Side chain swaps in a nanobody against a Rhodococcus Ig-like domain

A tyrosine at the very end of the target chain was the most distinctive residue of this site, a large aromatic ring on a surface made mostly of short side chains. The target was an Ig-like domain-containing protein from an unclassified Rhodococcus, and the sequence used may be just one domain of it. The binder was a nanobody (VHH) of 116 residues. All structures and effects on binding described here came from computation, so they are presumably sensible estimates, but none was measured.

Target sequence: MPTTTTTAPTTTPPPVTTTSEAPPPPPVEPPPPVAEPQTTYAAIGGAYYFTSPDGLFQCGIVPLSSRTEAGCQGTTTPVPPRPDDCMINWGNGIRVTNDGPAAFMCSGGVVYTSGGESMDPPLAVGATIAEGGYTCTSAENGISCANDATGHGFRIAPDSNEIY

Starting nanobody: EVQLVESGGGLVQAGGSLGLSCSASGLTVSTNVNGWYRQAPGKQREFVARIFTDGFTVYADTVKGRFTISRDNAKNTVYLQMNSLKPEDTAVYYCSSISSLGESYWGQGTLVTVSS

Numbering runs sequentially along each chain and follows no antibody scheme. In the starting model, the target's terminal tyrosine, Y164, lay against binder V33 from CDR1, R50 and F52 from CDR2, and I98 from CDR3. CDR2 also reached target R155 and E162, while CDR3 and part of the framework met the target stretch from D148 to H152. Other framework residues touched target G126, T128 and T135. Each step made one or two swaps in the best design so far, called the reference, and was compared with it.

Step 1 made R50→I and D54→R in CDR2, and the modelled interface deteriorated. Binder R50 had rested against target Y164, whereas D54 had no consistent partner. The variant could not be placed reliably on the target, so its contacts were unknown. The pair removed a side chain from the tyrosine and reversed a charge in a loop facing target R155. Either could have mattered, and neither swap was kept.

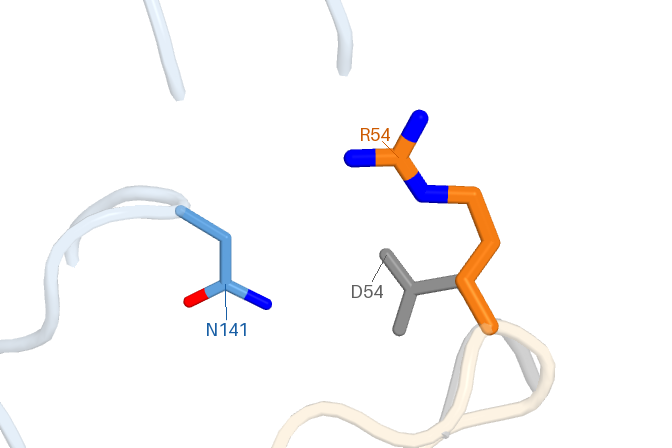
D54→R near target N141, with the variant laid onto the reference pose, the old side chain in gray, the new one in orange and target residues in blue. In every panel, a dashed line is a polar contact in that particular model; the text goes by what most predictions agree on, which may be fewer bonds.

In step 2, T53→S in CDR2 was predicted to be harmful. Binder T53 had formed a hydrogen bond with target E162, and with serine there the binding pose became uncertain. Serine retains the hydroxyl and lacks only a methyl group, so the ability to donate that bond was apparently not enough. Threonine's branch may have held the hydroxyl in position or helped shape the loop. The reference kept T53.

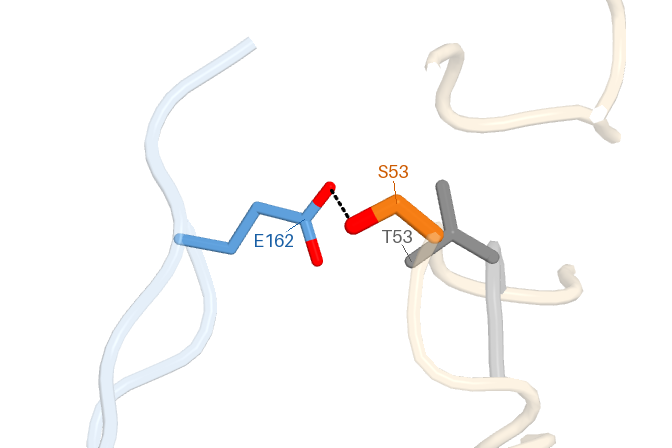
T53→S beside target E162.

Step 3 combined D54→E in CDR2 with V58→E in the same region, and the modelled interface deteriorated. Binder D54 had lacked a steady contact, but V58 had sat against T137 on a target strand. No dependable pose emerged for the variant. Glutamate at position 58 would have put a charge against small, neutral target residues, with no obvious compensation for the water it would shed. That was a plausible cause, although the longer acid at 54 could not be excluded. Both swaps were dropped.

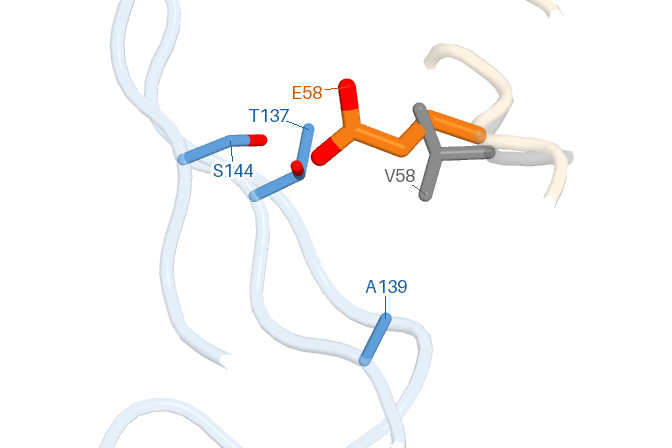
V58→E with target T137, A139 and S144, the variant superimposed on the reference pose.

F56→R in CDR2 and S100→G in CDR3 made up step 4, and together they were predicted to be harmful. The ring of binder F56 had covered target A139 and N141, while S100 had made no lasting contact. The variant had no convincing position on the target. Arginine replaced a flat hydrophobic surface with a flexible positive side chain not far from target R155, and glycine may have loosened CDR3. The two effects could not be separated, and the starting design remained the reference.

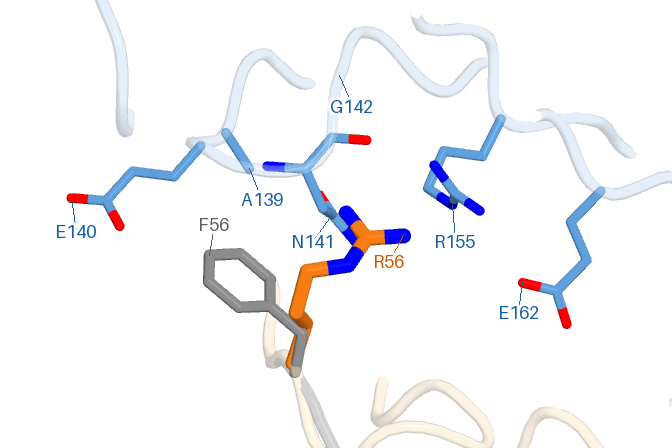
F56→R overlaid on the reference pose, with target residues including A139, N141, R155 and E162.

Step 5 paired V33→Y in CDR1 with F52→N in CDR2, and the modelled interface deteriorated. Both original residues had touched target Y164, and binder F52 had also lain against target R155. The variant's pose was too uncertain to read. Adding a ring at one position while removing one nearby did not amount to an even exchange, perhaps because tyrosine crowded the space that valine had filled, or because asparagine offered too little nonpolar surface. Neither was carried forward.

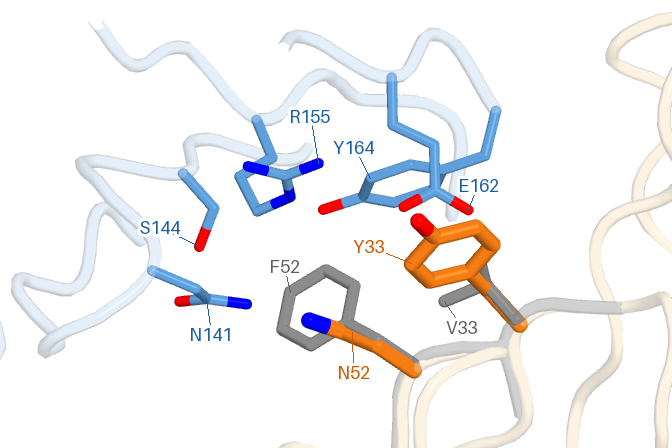
V33→Y and F52→N placed on the reference pose, with target residues including R155, E162 and Y164.

In step 6, the pair F52→L and F56→N was predicted to be harmful. These swaps removed both aromatic rings from CDR2, the first from target R155 and Y164 and the second from target A139 and N141, and no trustworthy pose remained. Leucine is hydrophobic but lacks the flat face with which phenylalanine can meet an arginine or a tyrosine. Asparagine is both smaller and polar. Which loss mattered more was unresolved, and both phenylalanines stayed.

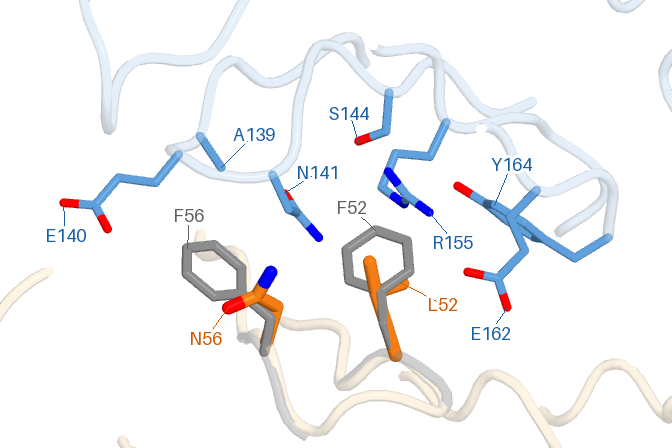
F52→L and F56→N laid onto the reference pose, with target residues including A139, N141, R155 and Y164.

Step 7 made the single swap S104→W in CDR3, and the modelled interface deteriorated. Binder S104 had been hydrogen bonded to the backbone of target T150. With tryptophan, the nanobody could not be positioned with confidence. The serine had sat close to the target's main chain, so a likely explanation was that the large indole ring had no room there. The swap was discarded.

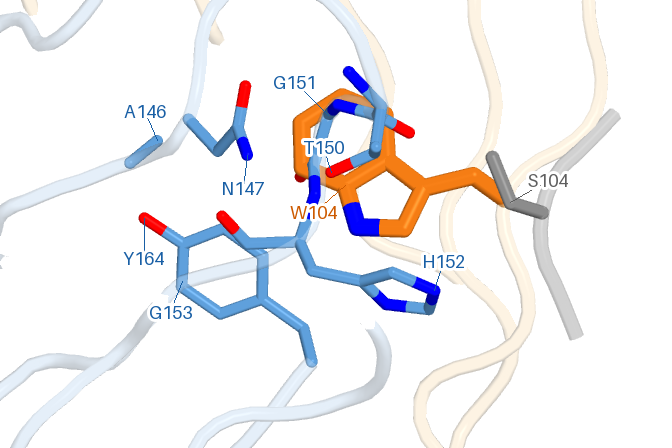
S104→W superimposed on the reference pose, with target residues including T150, G151 and H152.

With G102→R in CDR3, step 8, the modelled interface improved greatly. Having no side chain, binder G102 had offered only a backbone hydrogen bond to target H152. Arginine gave that up, but lay against target P101, I163 and Y164 and formed a hydrogen bond to the backbone of I163. Elsewhere, binder F52 lost its contact with target R155. Arginine has a long nonpolar stem and a polar tip, and the gain probably came from using that reach to cover target surface that glycine had left bare. No salt bridge was involved. This variant became the reference.

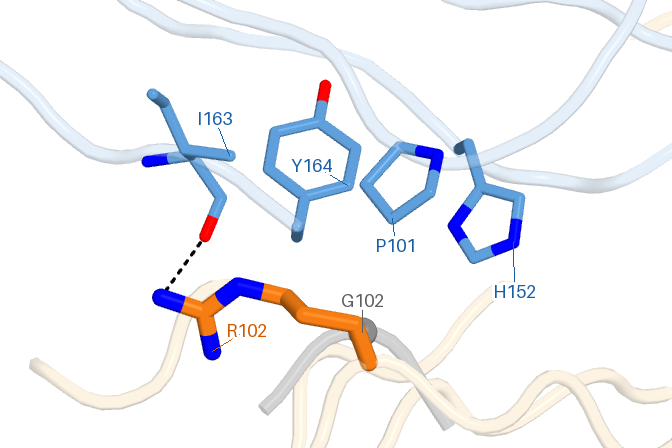
G102→R with target P101, H152, I163 and Y164.

Step 9 made S104→A in CDR3, which was predicted to be helpful. The serine's hydrogen bond to the target T150 backbone disappeared, and alanine only grazed target T150 and H152. However, binder W106 in the framework now bonded to the T150 backbone and touched target G151, and binder F52 regained target R155. Binder R102 lost its hydrogen bond to target I163. The alanine contributed little directly, so it may have helped by letting its neighbours settle more closely. Together with the tryptophan result, this suggested that small size mattered more than a hydroxyl at position 104. A104 joined R102 in the reference.

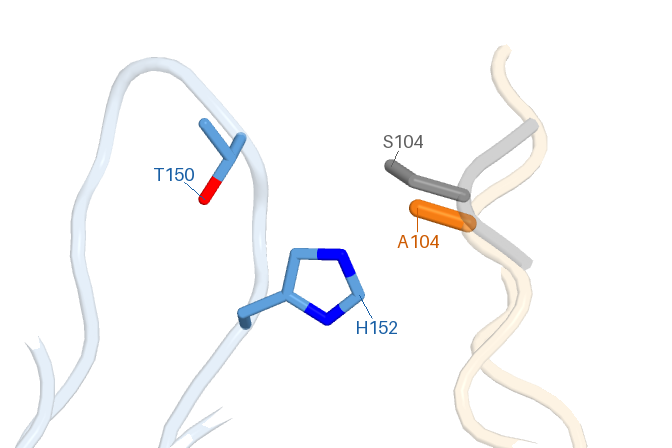
S104→A beside target T150 and H152.

Step 10 combined R50→A and T53→I in CDR2, and the modelled interface deteriorated sharply. The swaps took binder R50 away from target Y164 and removed the hydroxyl through which T53 had bonded to target E162. No reliable pose was found. Isoleucine keeps a branched shape but cannot hydrogen bond to a carboxylate, making it in a sense the converse of the earlier serine. This fitted a need for both features of threonine, though the alanine at 50 prevented a clean attribution. The reference was unchanged.

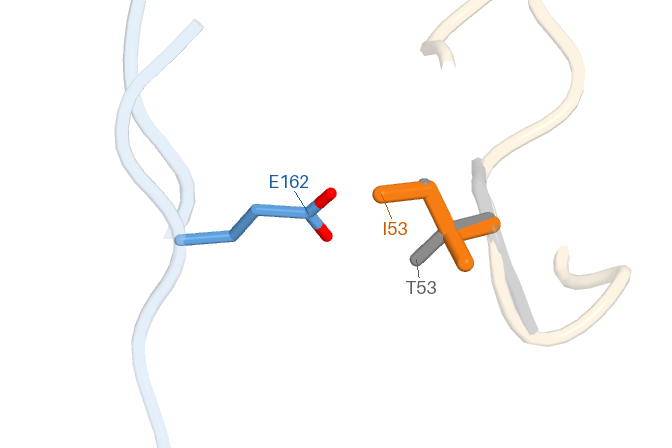
T53→I next to target E162, with the variant overlaid on the reference pose.

I98→M in CDR3, step 11, was predicted to be very harmful. In the reference, binder I98 had fitted against target G151, H152 and Y164, whereas the methionine variant had no well-defined pose. The two residues are similar in volume and both hydrophobic, so shape was the likelier issue. Methionine is longer, unbranched and more flexible, and it may have suited this spot less well than a compact branched residue. It was not kept.

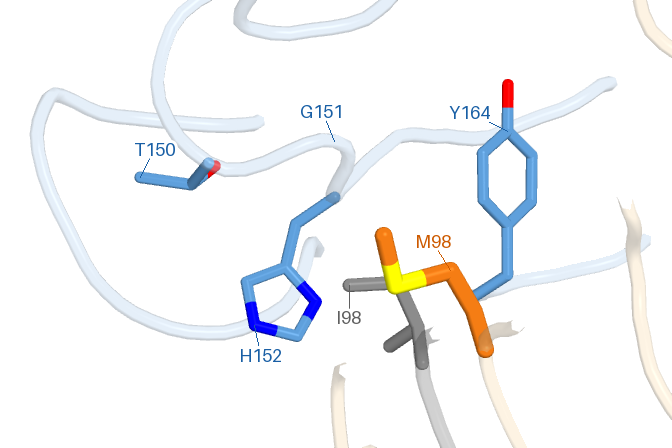
I98→M with target T150, G151, H152 and Y164.

Step 12 paired R50→S in CDR2 with I98→V in CDR3, and the modelled interface improved. Both residues became smaller and touched less of the target. Binder S50 had no steady contact in place of the arginine's with target Y164, and V98 kept Y164 while letting go of target G151 and H152. The gains appeared along CDR2, where binder F52 now lay against target E162, the backbone of T53 bonded to E162, and D54 formed a salt bridge with target R155. Binder F56 left target A139 and N141 and rested on R155, while framework K64 lost its bond to the target G126 backbone.

Less bulk around the target tyrosine may have let CDR2 shift toward target R155 and E162, but neither swap was tested alone, so the credit belonged to the pair. The result also showed that R50 was dispensable in this setting, which made its loss a less certain explanation for steps 1 and 10. Both swaps entered the reference.

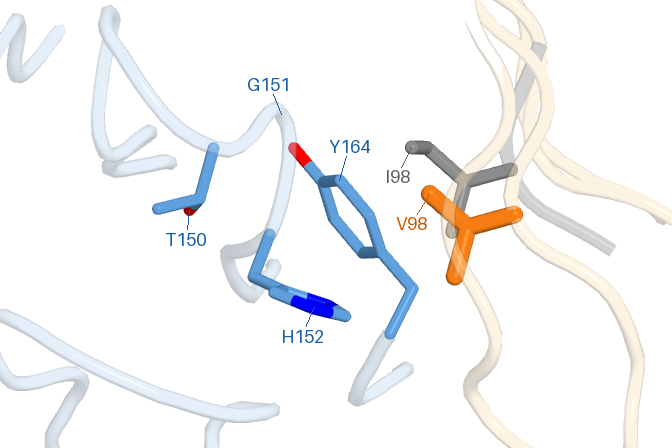
I98→V with target T150, G151, H152 and Y164.

In step 13, F52→E in CDR2 was predicted to be strongly harmful. Binder F52 by then touched target R155, E162 and Y164, and replacing it left the pose unresolved. Glutamate might in principle have paired with the arginine, but it would also have approached another acid and withdrawn a ring from the tyrosine. Those costs presumably outweighed any attraction, and F52 was retained.

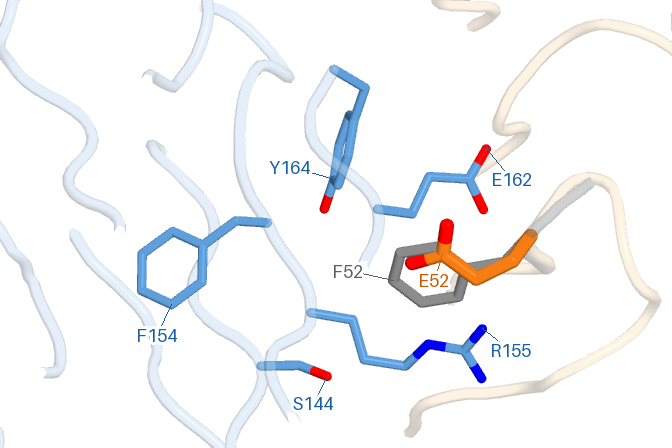
F52→E laid onto the reference pose, with target residues including R155, E162 and Y164.

Step 14 made F56→Q in CDR2, and the modelled interface deteriorated markedly. The ring of binder F56 had been lying against target R155, an arrangement that can combine nonpolar contact with attraction between a cation and an aromatic face. Glutamine offers little of either, and the variant could not be placed with any certainty. This single swap supported the suspicion from steps 4 and 6 that polar residues suited position 56 poorly. It was dropped.

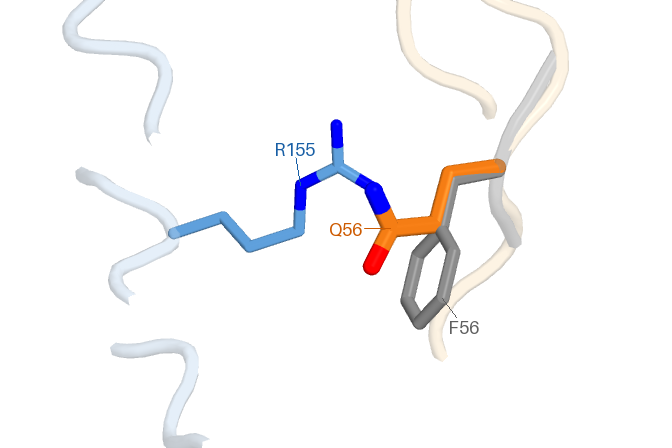
F56→Q beside target R155, with the variant superimposed on the reference pose.

F52→Y in CDR2, step 15, was predicted to be very harmful. Tyrosine preserved the ring that had met target R155, E162 and Y164 and added only a hydroxyl, yet no credible pose resulted. The contacts did not explain so large an effect. Possibly the ring's tip was too enclosed to admit another atom, especially a polar one. The reference kept phenylalanine.

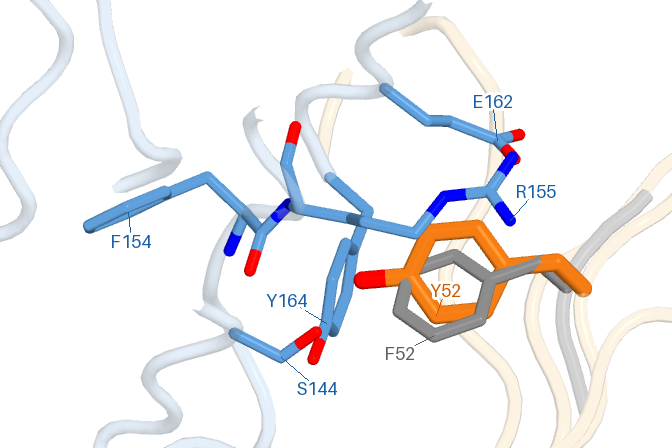
F52→Y overlaid on the reference pose, with target S144, F154, R155, E162 and Y164.

Step 16 made F52→I in CDR2, and the modelled interface deteriorated severely. Isoleucine replaced the ring against target R155, E162 and Y164 with a shorter, branched hydrocarbon, and the pose again became unreliable. Hydrophobicity alone was evidently insufficient, as aromatic character alone had been with tyrosine. The position seemed to require the particular flat, nonpolar shape of phenylalanine, and the swap was discarded.

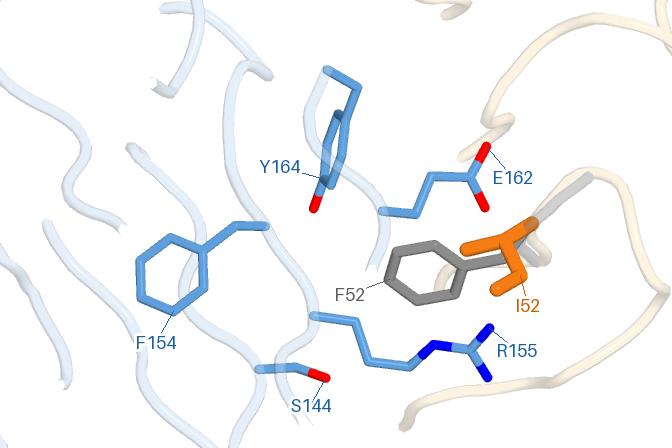
F52→I placed on the reference pose, with target residues including R155, E162 and Y164.

In step 17, F56→A in CDR2 was predicted to be harmful. The variant still had a readable pose, but where the ring had rested on target R155, alanine made only glancing contact with R155 and N141. The setback was milder than with glutamine, which suggested that the ring contributed useful contact and that a small neutral stub disturbed the site less than a longer polar chain. F56 stayed.

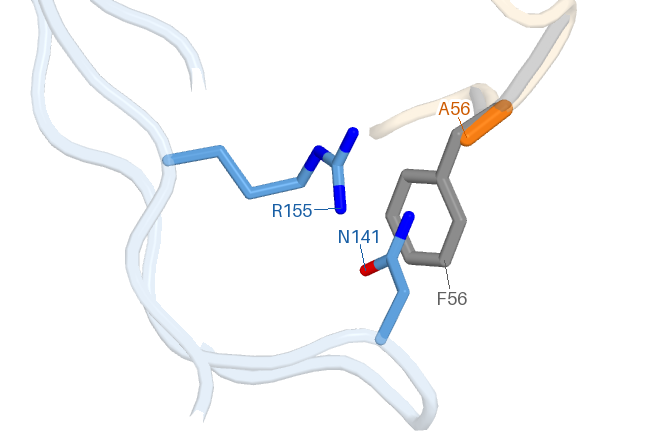
F56→A with target N141 and R155, the old binder laid onto the new pose.

The best design overall was the reference from step 12, carrying R50→S, I98→V, G102→R and S104→A. Its modelled interface was greatly improved over the start and was predicted with confidence.

Final nanobody: EVQLVESGGGLVQAGGSLGLSCSASGLTVSTNVNGWYRQAPGKQREFVASIFTDGFTVYADTVKGRFTISRDNAKNTVYLQMNSLKPEDTAVYYCSSVSSLREAYWGQGTLVTVSS

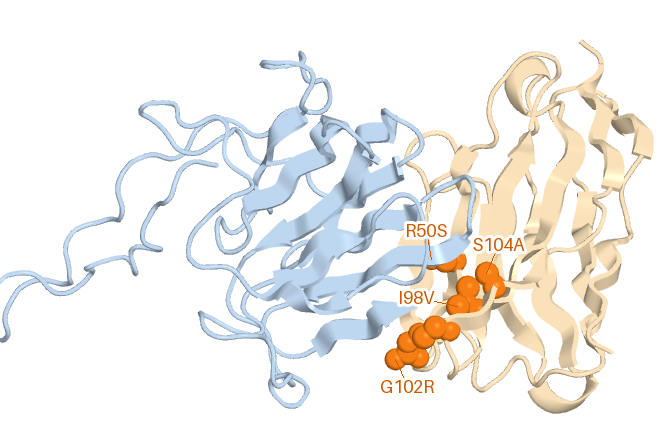
The whole final complex, with the target in pale blue, the binder in pale orange and the side chains that differ from the start as orange spheres.

The predictions favored a binder that surrounded target Y164 with closely fitted side chains, here V33, F52, V98 and R102. Position 102 benefited from a long residue that also reached target P101 and I163, and arginine there gave the largest gain. Position 98 appeared to suit a compact branched residue, with valine favored in combination with serine at 50. At position 104, beside target T150, alanine was preferred.

At target R155 and E162, the predictions favored phenylalanine at binder positions 52 and 56 and threonine at 53. Binder D54 supplied a salt bridge to R155, although it also sat near the like charge of E162 and was never changed alone. The rest of the modelled interface came from binder V58 against target T137 and S144, and from framework residues that were never varied: Y37, R45 and W106 along target D148 to G151, F47 on T135, and D61 at A127 and T128. The changes the predictions argued against were bulk at 104, methionine at 98, a polar or very small residue at 56, and even conservative replacements for F52 and T53.